User: The target is fatty acyl-CoA reductase from Mesangiospermae.

Target sequence: MDFESITEFLANKTIFVTGATGFIAKILVEKILRIQPNVNKLYLLVRARDAQAAHVRLQHEVLAKELFKVVREKWGANFESFVSDKITVVAGDTSYENLGLTVDQLKEMHKDIDVVINVAATTKFDER

Starting minibinder: PEREARELKALMREIEELARRGAASPRERSDFVNALRMIIGLMKEGKGSSDEAKARQLREMIEDVRGIVERLRKRLAEMEAAAANN

All structures and outcomes here are model predictions, not experimental results.

True or false: mutating the binder with A35->F and L36->F would favor binding.

Reply: False; it is predicted to disfavor binding. In binder helix 2, A35 grazes target I24 and V119, while L36 rests against I24. The mutant cannot be placed reliably, perhaps because the rings lack room.

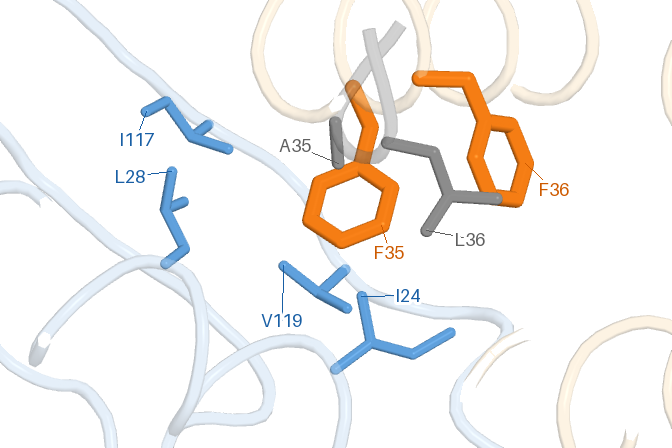
A35->F and L36->F near target I24, L28 and V119, with old side chains gray, new ones orange and target residues blue. These views use one predicted model apiece and draw its polar contacts as dashes; the text goes by what most predictions agree on, which may be fewer bonds.

User: Would D64->Y be expected to raise or lower the starting design's binding?

Reply: Raise it greatly, most likely. In helix 3, D64 contacts target F23. Tyrosine also reaches target I24 and hydrogen-bonds to D126, plausibly covering a hydrophobic patch while removing a negative charge near an acid. Binder D31 and the K47 backbone gain hydrogen bonds to target N118 and R34, respectively. This becomes the best design so far.

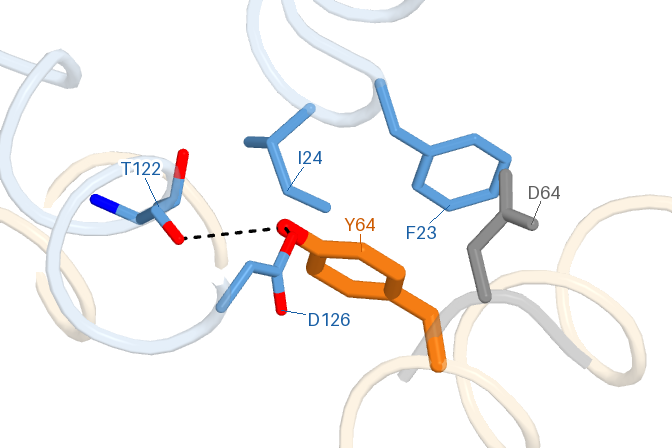
D64->Y near target F23, I24 and D126.

User: For M61->Q with I68->K, which way does binding move, if at all?

Reply: Sharply downward, by prediction. In helix 3, M61 covers target I27, and I68 covers target F125. No dependable binding arrangement emerges for the mutant, suggesting that polar side chains suit one or both hydrophobic spots poorly.

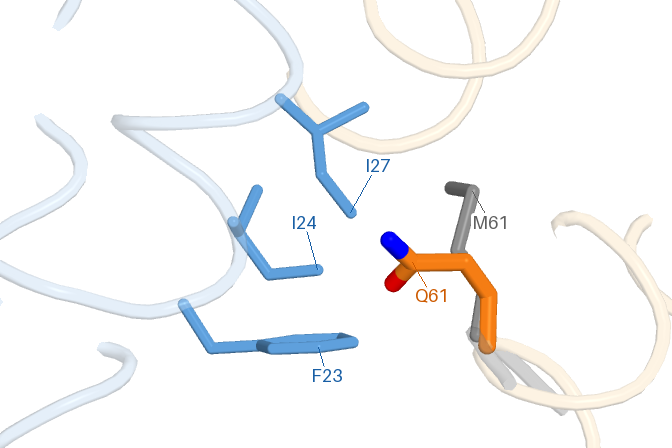
M61->Q, overlaid on the earlier design's pose, near target F23, I24 and I27.

User: True or false: I39->L with S49->L would improve on the best design so far.

Reply: False; predicted binding weakens. In helix 2, L39 keeps isoleucine's contacts with target I27 and L28 and adds I24. In the loop, L49 leans against target R34 but loses serine's hydrogen bond to it. That loss or the altered shape at 39 could be responsible.

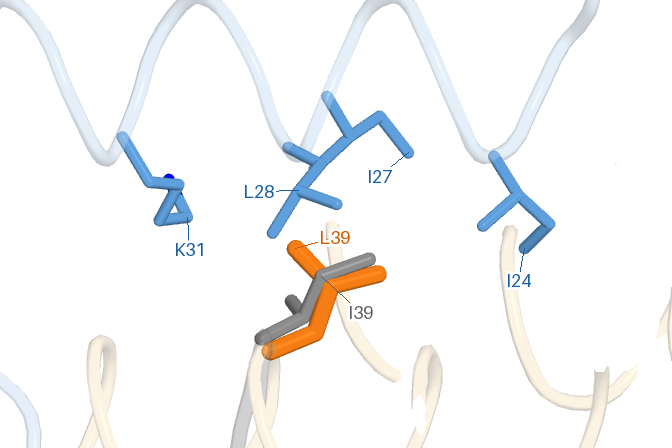
I39->L near target I24, I27 and L28.

User: Would Q57->Y with Y64->F raise or lower binding?

Reply: It is expected to lower it greatly. In helix 3, position 57 trades a hydrogen bond to target K31 for contact with L67. F64 keeps tyrosine's neighbors but lacks the hydroxyl that bonds to target D126. Binder K47 also loses its backbone bond to target R34. These lost bonds may explain the drop, though neither mutation is tested alone.

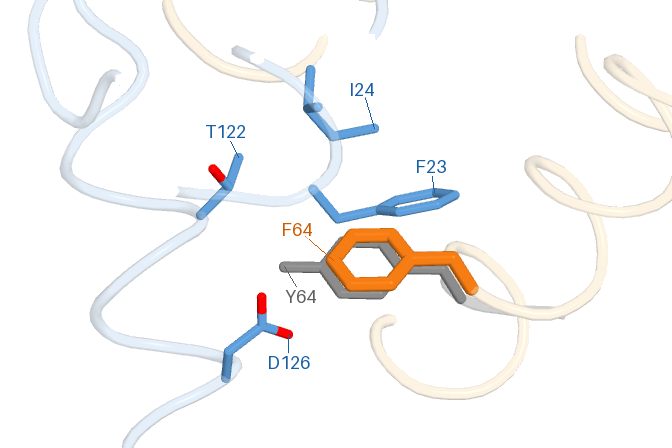
Y64->F near target F23, I24 and D126.

User: For E60->Q with R71->Y, what is the direction of any change?

Reply: Essentially none is predicted. In helix 3, either residue at 60 only brushes target F23. Y71 lies against target F125 instead of hydrogen-bonding to its backbone, while binder A24 and E28 lose contact with that ring, possibly an even trade.

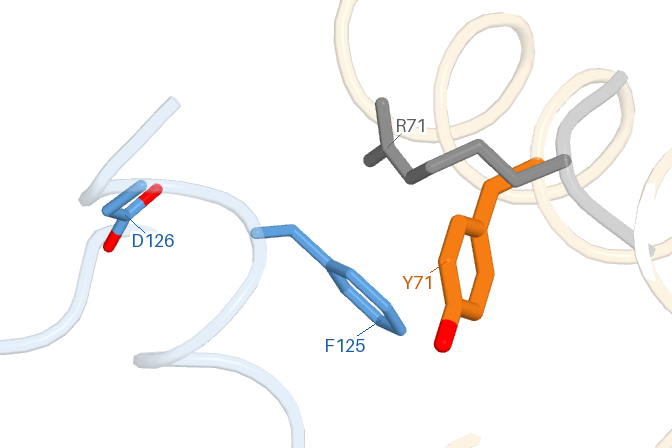
R71->Y near target F125 and D126.

User: True or false: G46->D with G48->D would favor binding.

Reply: True, as modelled. These loop glycines hardly reach the target. D46 forms a salt bridge with target R34 and contacts I35, while D48 bridges to target R34 and K74. The acids appear to complement this basic patch, and both join Y64 in the best design so far.

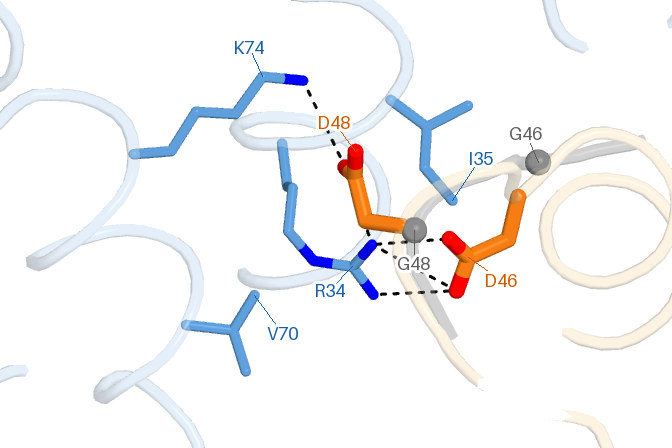
G46->D and G48->D near target R34, I35 and K74.

User: Relative to that design, would E28->I with D48->E raise or lower binding?

Reply: Neither; predicted binding is about unchanged. In helix 2, I28 keeps contact with target A121 and adds F125, while E48 preserves both loop salt bridges. Hydrogen bonds gained elsewhere may offset binder R71's lost salt bridge to target D126.

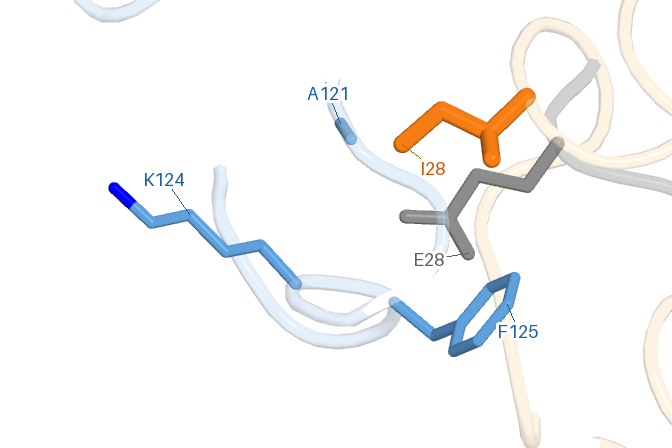
E28->I near target A121 and F125.

User: For R29->A with S49->Y, which way does binding move, if at all?

Reply: Upward: predicted binding improves. S49 only skims target R34, whereas Y49 settles against R34 and V70. In helix 2, R29 has no stable contact and A29 just grazes target F125. Binder F32 gains contact with that ring, and binder D46 gains a salt bridge to target K31. Tyrosine's broad face may help, but credit belongs to the pair, and both are carried forward.

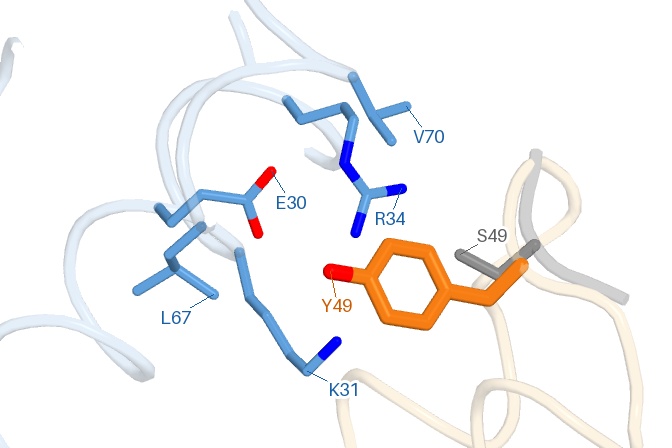
S49->Y near target R34 and V70.

User: True or false: adding A24->F and M38->R would favor binding.

Reply: False; predicted binding is essentially unaffected. In a binder loop, F24 adds target A121 to alanine's contact with F125. In helix 2, R38 keeps target I6 but gives up methionine's contacts with L28 and I117. The hydrophobic gain and loss may cancel.

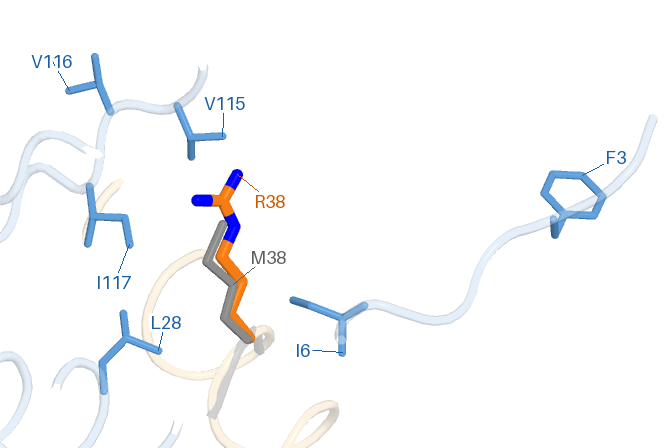
M38->R near target I6, L28 and I117.

User: Would I39->V with D48->E raise or lower binding?

Reply: Neither, according to the prediction. Valine, beta-branched like isoleucine, still meets target I27, L28 and K31, and glutamate still pairs with target R34 and K74. Binder Y49 loses target V70 without evident net cost.

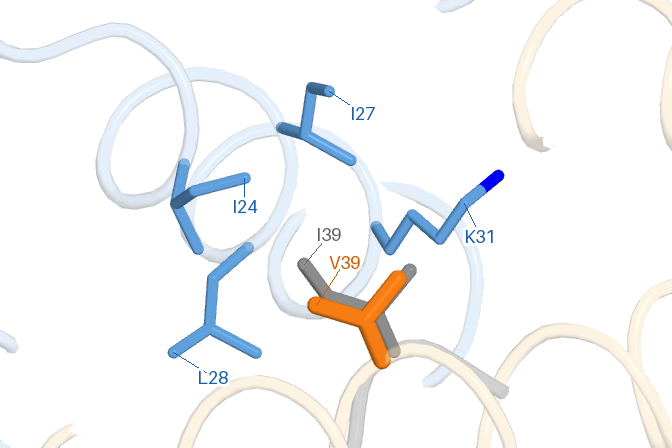
I39->V near target I27, L28 and K31.

User: For K47->E with D48->E, indicate the direction of any change.

Reply: No directional change is expected. Neither side chain at loop position 47 holds a lasting target contact, and E48 retains the salt bridges to target R34 and K74. Extra negative charge seems to add little without a partner.

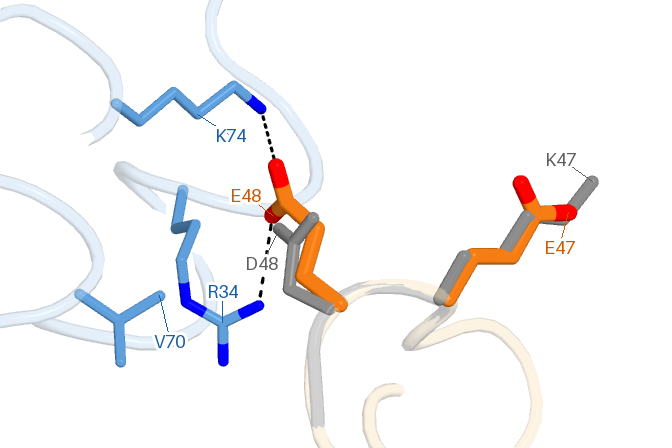
K47->E and D48->E with target R34, V70 and K74.

User: True or false: E28->H with Q57->L would favor binding.

Reply: False; computed binding stays about level. H28 engages target F125 more fully than glutamate does, while L57 keeps target I27 but loses the hydrogen bond to K31. That bond appears dispensable, at least in this pairing.

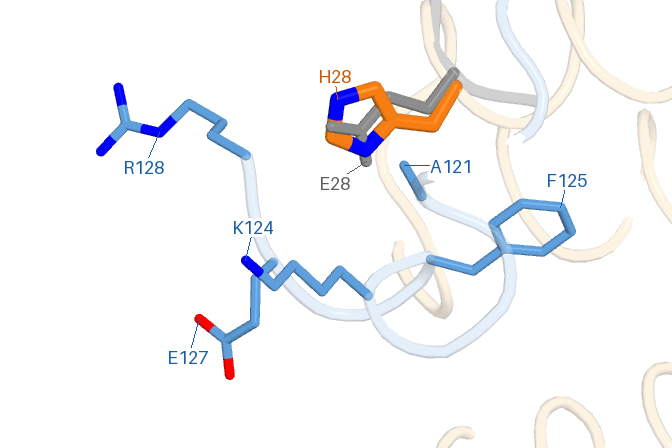
E28->H near target A121, K124 and F125.

User: Would A35->Y with D46->W raise or lower binding?

Reply: It is predicted to lower it greatly. Y35 reaches beyond alanine's light contacts to target T122 and hydrogen-bonds to the N118 backbone, but binder D31 loses its hold on N118. W46 keeps target I35 while forfeiting the salt bridges to K31 and R34. Crowding at 35, lost charge at 46, or both may outweigh the added contacts.

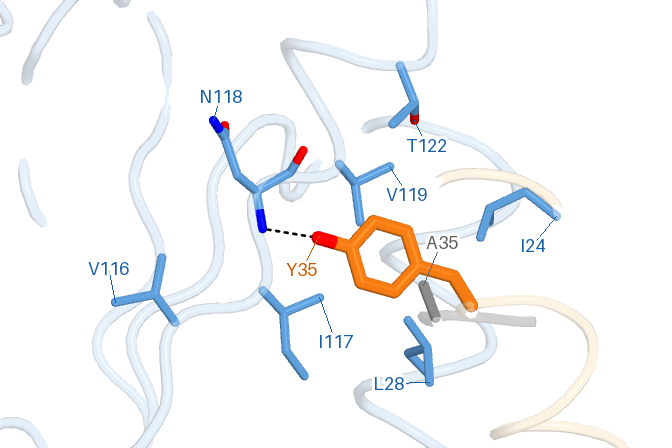
A35->Y near target L28, N118 and T122.

User: For E28->Q with A29->Q, which way does binding move, if at all?

Reply: Neither way appreciably, as modelled. Q28 contacts target A121 and F125, where glutamate only skims F125, and Q29 loses alanine's faint touch on that ring. This end of helix 2 seems tolerant.

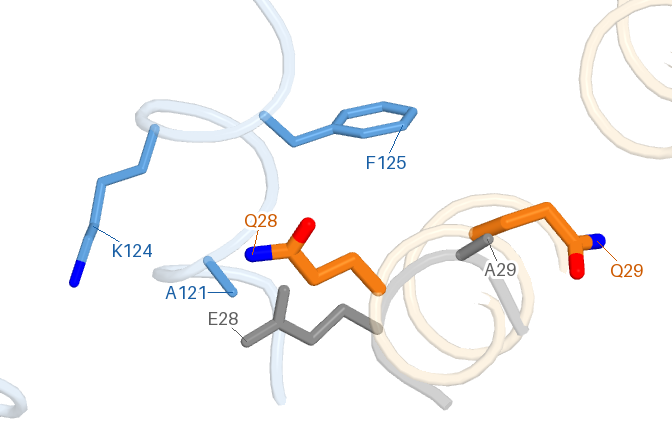
E28->Q and A29->Q near target A121 and F125.

User: True or false: M61->Y would favor binding.

Reply: False; expected binding is about the same. Tyrosine keeps target I27 and exchanges I24 for F23 and K31, while binder D46 loses its salt bridge to K31. The ring seems to fit without net benefit, so M61 stays.

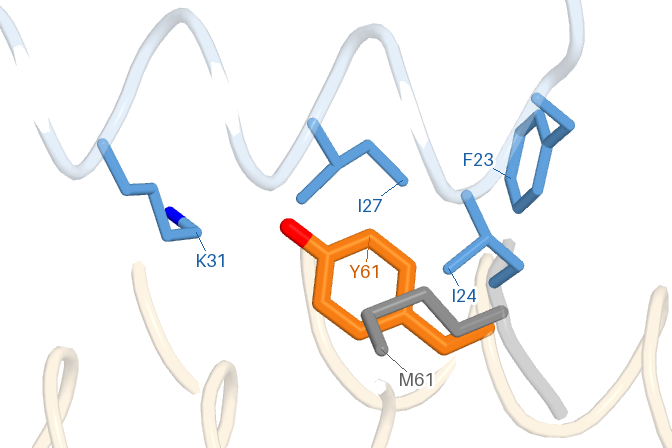
M61->Y near target F23, I27 and K31.

User: Which design is best overall, and what does this target want?

Reply: The best carries R29->A, G46->D, G48->D, S49->Y and D64->Y, and is predicted to bind far better than the start.

Its sequence: PEREARELKALMREIEELARRGAASPREASDFVNALRMIIGLMKEDKDYSDEAKARQLREMIEYVRGIVERLRKRLAEMEAAAANN

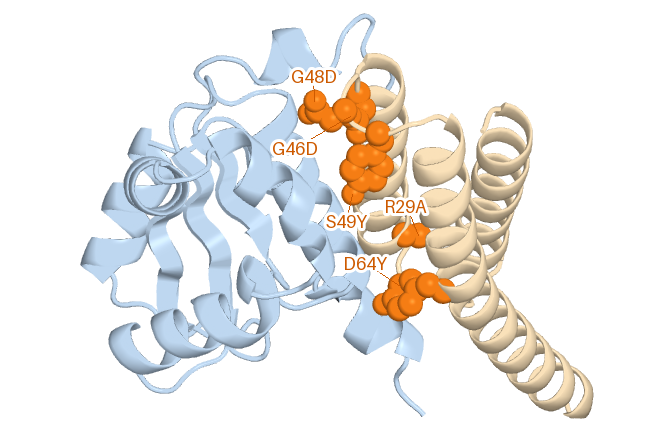
The final complex, with the target pale blue, the binder pale orange and mutated side chains as orange spheres.

The predictions favor a hydrophobic binder face, with F32, L36, M38, I39, L42 and M61 covering the target surface around I6, I24, I27 and L28, and binder I68 against target F125. Tyrosine at 64, over target F23 and I24, is the only gain isolated to one mutation, although its hydrogen bond to D126 is absent from the final model.

In the loop, they favor aspartate at 46 and either acid at 48, facing target K31, R34 and K74, with tyrosine at 49 alongside. Binder D31, E45 and R71 supply further polar links, while position 28 accepts varied side chains.

They disfavor aromatic bulk at 35 and 36, polar residues at 61 and 68, leucines at 39 and 49, Y57 with F64, and Y35 with W46. Each warning rests on a pair of mutations, so either member could be the cause.